Engineer: The target is a bacterial DUF1822 domain-containing protein: MYNFEIFADYHQFYLMDDEKEPNYPSDVTELDCSNMAMVAPYIVAVYTARNMTVPVTIRINNIDPGANLDEWDHVVECSVDVPSGRLVVIGCTDYLPDAQRLEMQPGVYQVRLCYGNLDTLSDDDLDGDDYYVIDLWLGQMQELKVLKQWQNAPYVS

The starting design is a 73-residue minibinder: MDDDFFEAIEEEIEDFQEELLELARLALDPSLSKKERKKYRRLFFPKFPEFIRYLHEVYKELRRRYYRRDDDR

Backbone model:
Amino acid sequence: MYNFEIFADYHQFYLMDDEKEPNYPSDVTELDCSNMAMVAPYIVAVYTARNMTVPVTIRINNIDPGANLDEWDHVVECSVDVPSGRLVVIGCTDYLPDAQRLEMQPGVYQVRLCYGNLDTLSDDDLDGDDYYVIDLWLGQMQELKVLKQWQNAPYVS
Amino acid sequence: MDDDFFEAIEEEIEDFQEELLELARLALDPSLSKKERKKYRRLFFPKFPEFIRYLHEVYKELRRRYYRRDDDR
């Protein structure tokens, strides 16, 4: 279990493979904002409620640890390919050589992004108690899907 | 010289500029509610780094083309 304080500048941080040139997701849409995540080869972009430093917990598991959706405001599942066996955890504007790397078995990981306390933000999105818990386990590539939608997410009607 | 290359760059920059400026205008529009302005702000922020990264890619490609030669250094 790894705990981070990540400066989620521009409302985002990334989980990405260490050996591939960063392949940031592009062409973000209203739907991607409501999904609060976006994927591209070798990278997951996580969109945060707070535009500030946020607490992030990452757990690397052998199998799916399960989740109780009632505990969370928002839950997303997707995949990331980590062929280097090193996962970079980095805020949007952080210096890449300084970013922490998590060692793991090389391969494709299922990812569950869990978002807590999203309705605690100040009007300017700079203060709040939002926090993020991310589970990874070995699996196969899957399309991003939202298992629980935050009702006050941008562009949710 | 590849005119299609420069035309593609121009089109992409214009698309980014138009979209980002419209979102910024809406996020600051006093005739909209605070909730509506926040909605546009929350799309502006993730799009802005995309534009910066695109410009950096254009710079890298232009640098490569200006300094590339048939012979090795």

How does it sit?

Analyst: All structures and binding outcomes here are computed, with nothing measured. The binder docks through its second helix. Its K38, R41 and R42 form salt bridges with target D125, while F45, F48 and P49 lie against target Y10. Binder P46, K47 and E50 meet the target loop around V28.

Engineer: What does the substitution F45D do?

Analyst: It outperforms the starting design in silico and becomes the baseline. Aspartate keeps phenylalanine's contacts with target Y10 and H11, so the ring seems dispensable. Binder L43 gains target V28 and binder R41 loses a hydrogen bond, which leaves the benefit without a clear explanation.

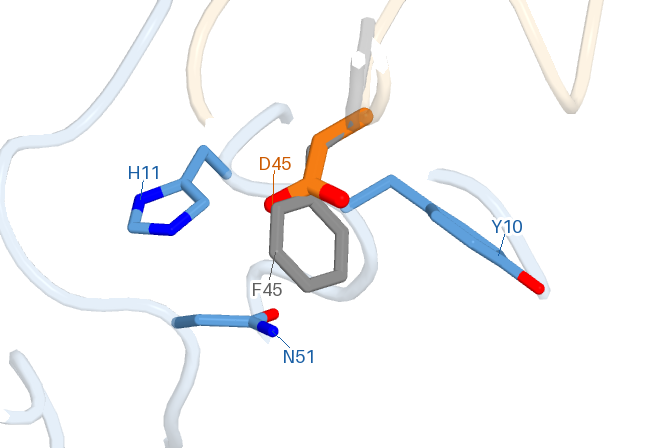
F45D beside target Y10, H11 and N51, with the old side chain gray, the new one orange and target residues blue. Dashes in these pictures mark polar contacts in a single prediction; the text goes by what most predictions agree on, which may be fewer bonds.

Engineer: What about R42F, L43F, F48H and R53Q together?

Analyst: This mutant underperforms badly in silico. It has no reliable placement, so its contacts are unknown. The original residues reach across the site, from target D125 to Y24, and no single substitution can be blamed.

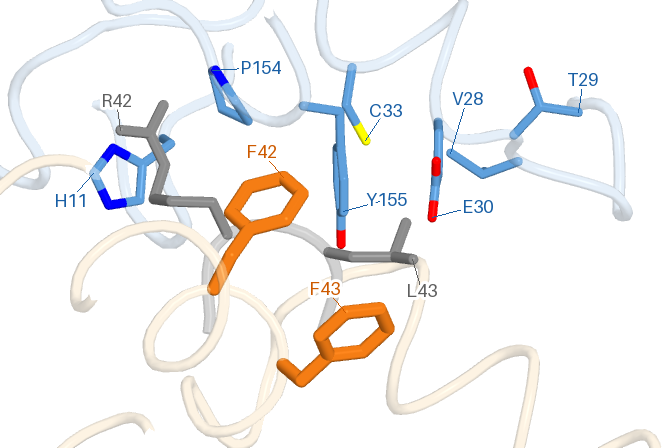
R42F and L43F with target H11, V28, C33 and Y155.

Engineer: And K47L?

Analyst: It is expected to reduce affinity sharply. Leucine still touches target V28 but cannot donate lysine's hydrogen bond to that backbone. Binder P46 also loses target Y47, and both losses may contribute.

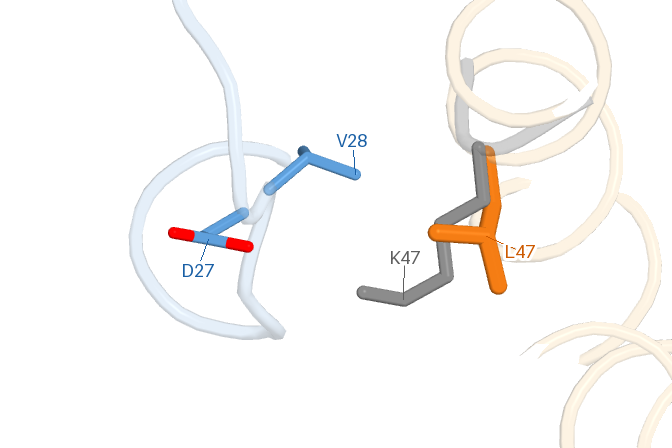
K47L near target D27 and V28.

Engineer: How does R42N fare?

Analyst: It falls far below the baseline in silico, and its docking is uncertain. Arginine lies against target H11 and P154, hydrogen-bonds to the target's T48 backbone and pairs with D125. Short, neutral asparagine probably offers too little of either surface or charge.

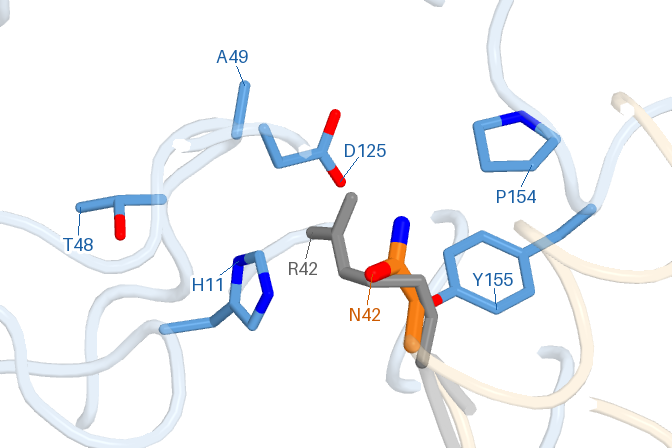
R42N among target H11, T48, D125 and P154.

Engineer: And R42E?

Analyst: A large drop in affinity is expected, again without a dependable binding mode. A negative charge replaces a partner of target D125, so repulsion is plausible.

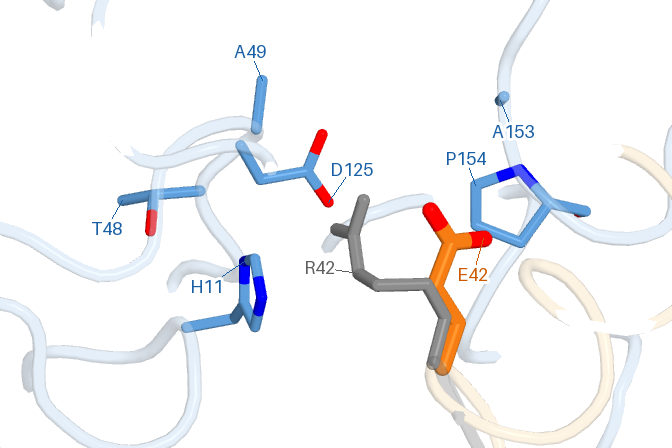
R42E laid onto the earlier design's pose, near target H11, D125 and P154.

Engineer: What happens with R53K?

Analyst: It underperforms by a wide margin in silico. Both side chains are positive and touch target Y24. Arginine's flat guanidinium may suit that ring better, but the contacts don't explain so large a loss.

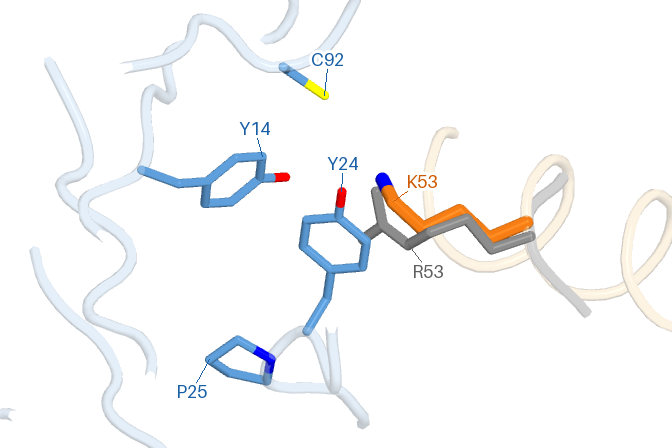
R53K beside target Y14 and Y24.

Engineer: What about K47R?

Analyst: This is expected to reduce affinity. Arginine keeps the charge and the contact with target V28, yet misses the backbone hydrogen bond. Lysine's geometry seems to fit this baseline better.

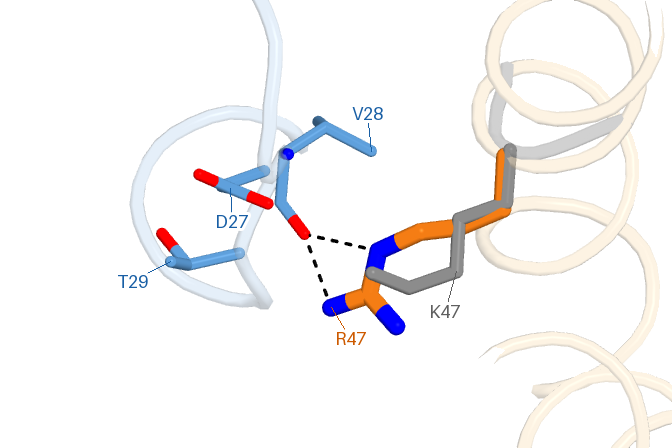
K47R by target D27, V28 and T29.

Engineer: And R42K?

Analyst: The mutant underperforms in silico, though less than R42N or R42E. Lysine retains target H11, P154 and the D125 salt bridge, adds Y155, and shifts the backbone hydrogen bond from target T48 to A49. Length and charge probably limit the damage, but the remaining deficit is unexplained.

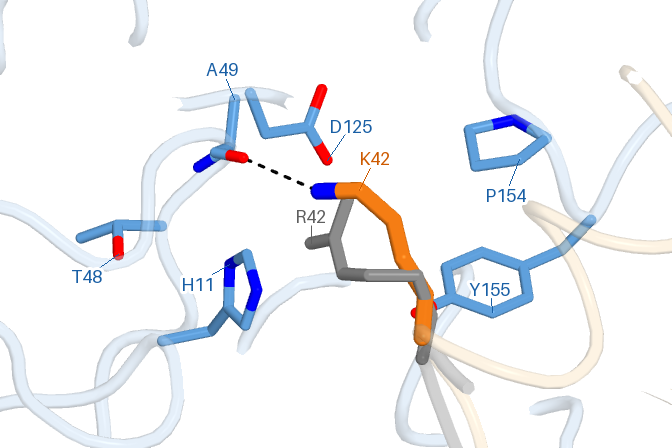
R42K with target H11, A49, D125 and Y155.

Engineer: What does P49E do?

Analyst: Predicted affinity falls steeply, and the binder has no trustworthy position. Proline sits against target Y10 and C92, a spot that may suit a compact nonpolar ring better than a flexible acid.

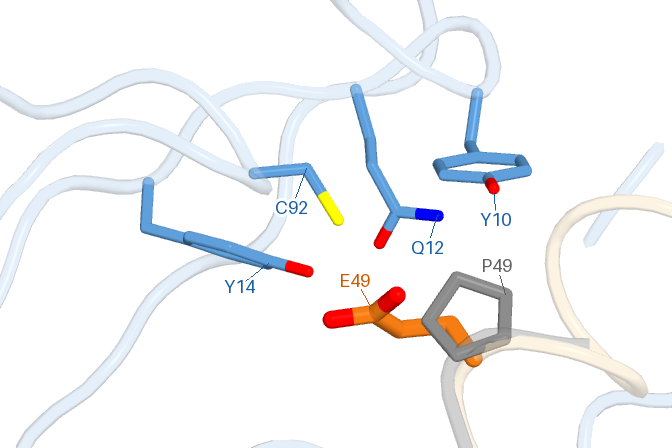
P49E laid onto the earlier design's pose, near target Y10 and C92.

Engineer: How about L43V?

Analyst: It underperforms heavily in silico. Leucine touches target V28, C33 and Y155, whereas valine meets only E30 and C33. Binder K39 also loses its backbone hydrogen bond to target Y155. Valine is probably too short to span this patch.

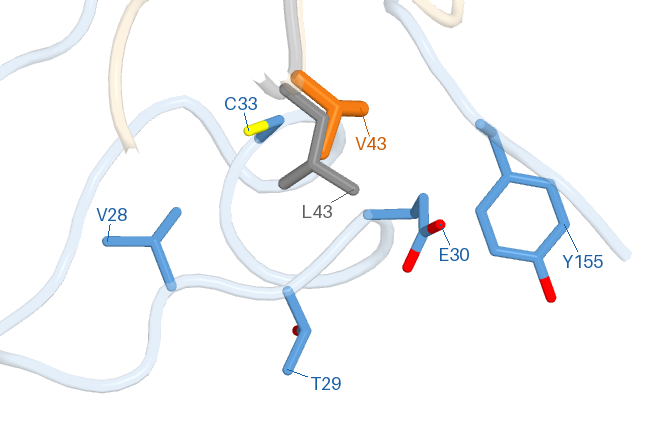
L43V among target V28, E30, C33 and Y155.

Engineer: And P46L?

Analyst: It is expected to enhance affinity greatly, and becomes the baseline. Leucine keeps proline's contacts with target V28 and Y47 and extends to C33, while binder R42 gains a hydrogen bond to the target's A49 backbone. Fuller hydrophobic packing is the likely reason, and replacing proline may also steady the helix.

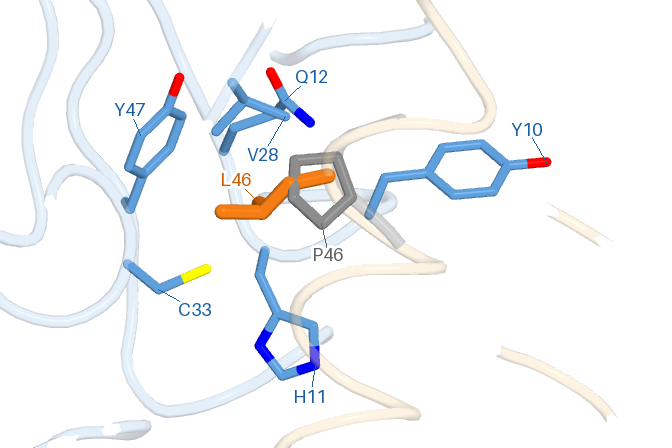
P46L with target V28, C33 and Y47.

Engineer: What about P49Y?

Analyst: In silico, it strongly underperforms the baseline. Tyrosine keeps target Y10 and C92 and even hydrogen-bonds to the C92 backbone. However, binder K39 and L43 lose interactions with target Y155, and binder K47 loses its bond to V28. The bulky ring may nudge the helix out of place.

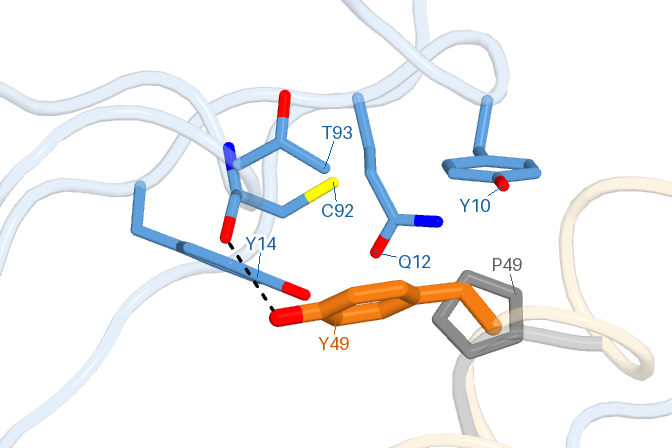
P49Y beside target Y10, Y14 and C92.

Engineer: How do K39N, Y40H, R42F and L43F fare together?

Analyst: They outperform the baseline in silico, and all carry forward. N39 adds target P154 and a hydrogen bond to the Y155 backbone. H40 hydrogen-bonds to Y155, which the old tyrosine only grazes. F42 gives up arginine's polar bonds but keeps target H11 and P154 and adds C33, while F43 adds target T29 and E30. Binder K47 loses its hydrogen bond, so that is not indispensable. Credit belongs to the group: both phenylalanines also appear in the earlier combination that underperforms, so context evidently matters.

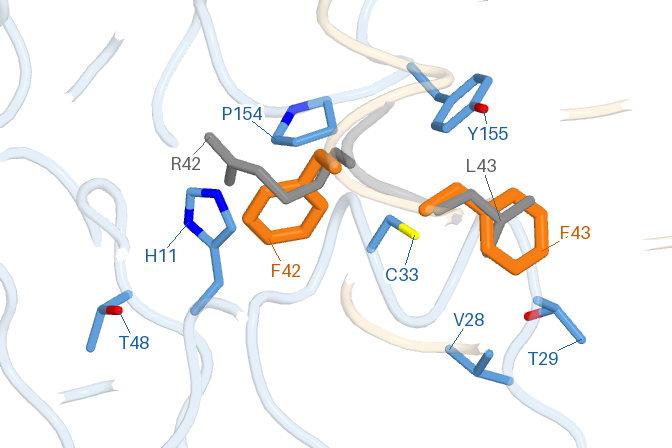
R42F and L43F among target H11, T29, C33, P154 and Y155.

Engineer: What does H40R change?

Analyst: Expected affinity stays about level, and H40 remains. Arginine touches target Y155 without histidine's hydrogen bond, suggesting that bond adds little.

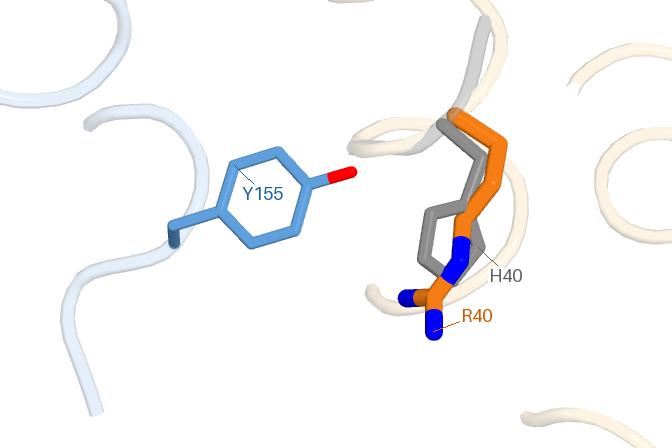
H40R next to target Y155.

Engineer: What about F42S, F43Y, K47Y and E50L?

Analyst: Together they are expected to reduce affinity. Serine keeps target P154 but loses H11 and C33. The tyrosine at 43 adds a hydrogen bond to the target's V28 backbone, while the one at 47 hardly reaches V28. Leucine sheds E50's charge near target D27, but also its backbone hydrogen bonds to D27 and V28. These effects cannot be separated.

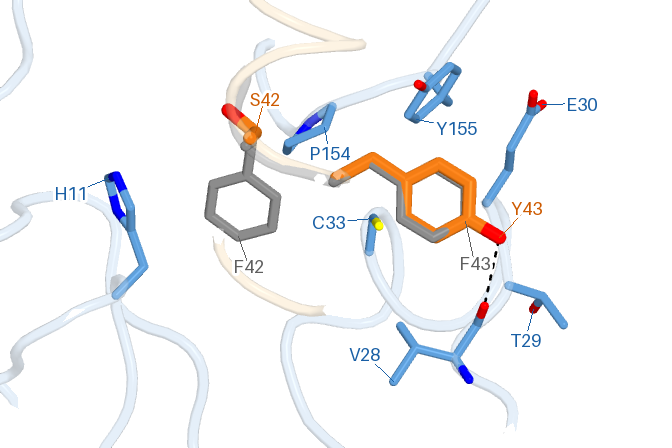
F43Y and F42S with target H11, V28, C33 and P154.

Engineer: And K38Y?

Analyst: It roughly matches the baseline in silico, so K38 stays. Tyrosine trades the salt bridge with target D125 for contact with D125 and P154 and a hydrogen bond to the target's A49 backbone. Binder N39 and E50 each lose a hydrogen bond, so gains and losses may cancel.

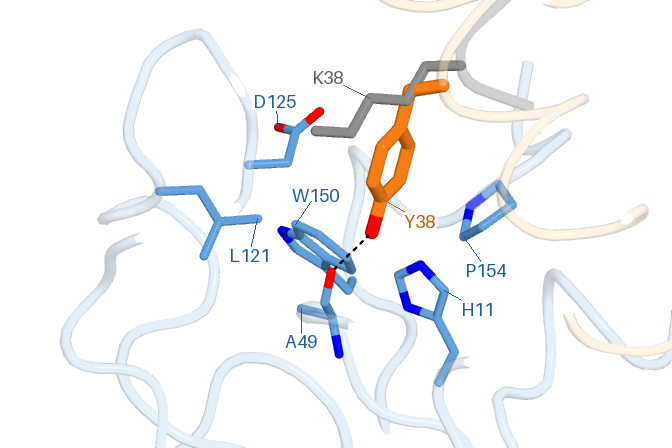
K38Y near target A49, D125 and P154.

Engineer: How about K35R, F43Y, L46Y and K47H?

Analyst: This mutant underperforms in silico. R35 moves its backbone hydrogen bonds from target N152 and A153 to Q151 and V156. Binder Y43 again bonds to target V28, and Y46 adds target H11. Meanwhile H47 makes no lasting contact and binder F42 loses target C33. Crowding is possible, but the cause is not isolated.

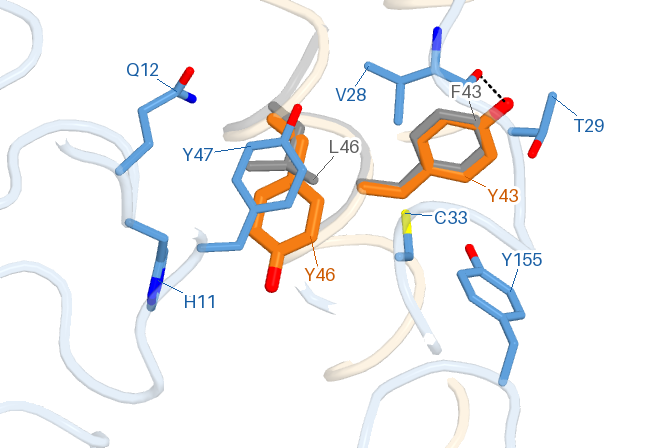
L46Y and F43Y with target H11, V28, C33 and Y47.

Engineer: And F43L?

Analyst: Predicted affinity is essentially unchanged, and F43 stays. Leucine loses target T29 and E30 but holds V28, C33 and Y155, while binder K47 replaces E50 in bonding to the V28 backbone. Phenylalanine's extra reach appears optional.

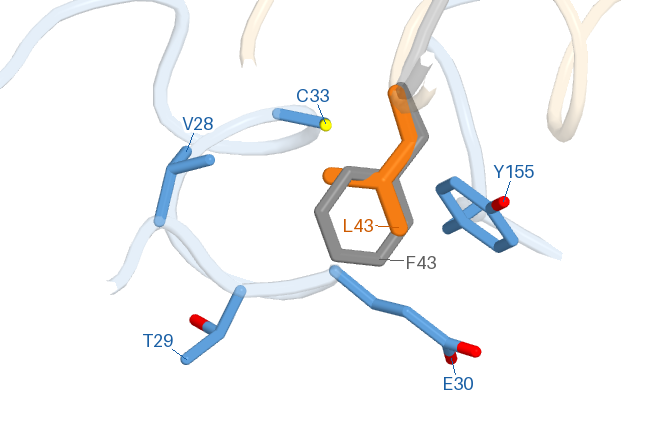
F43L among target V28, T29, E30, C33 and Y155.

Engineer: Which design comes out best overall?

Analyst: The one carrying K39N, Y40H, R42F, L43F, F45D and P46L. It far outperforms the start in silico, with a confidently predicted interface.

Its sequence is: MDDDFFEAIEEEIEDFQEELLELARLALDPSLSKKERKNHRFFFDLKFPEFIRYLHEVYKELRRRYYRRDDDR

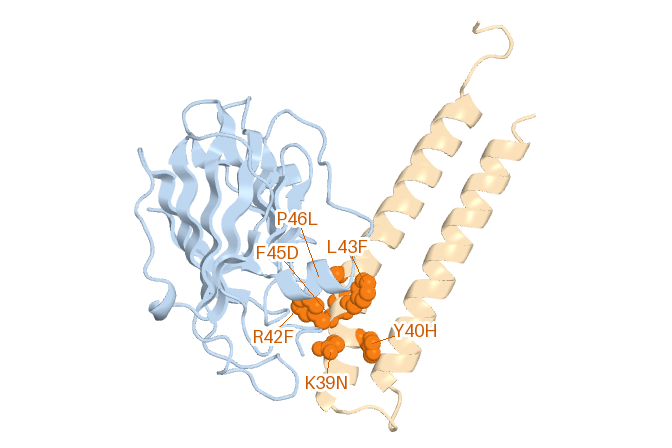
The final complex, with the target pale blue, the binder pale orange and side chains that differ from the start as orange spheres.

Engineer: What does this target want from a binder?

Analyst: The predictions favor a helix with a hydrophobic center against target V28, C33, Y47 and Y155: leucine at binder position 46, and leucine or phenylalanine at 43. Position 42 suits a large side chain against target H11 and P154, either arginine or, in the final context, phenylalanine.

Around that center, they favor aspartate over phenylalanine at 45, lysine at 47 beside target V28, compact proline at 49 against target Y10 and C92, and arginine at 53 by target Y24. Positions 38 and 40 tolerate the alternatives tried.

They disfavor asparagine or glutamate at 42, valine at 43, and glutamate or tyrosine at 49. Even lysine and arginine are not interchangeable in the models at 42, 47 or 53.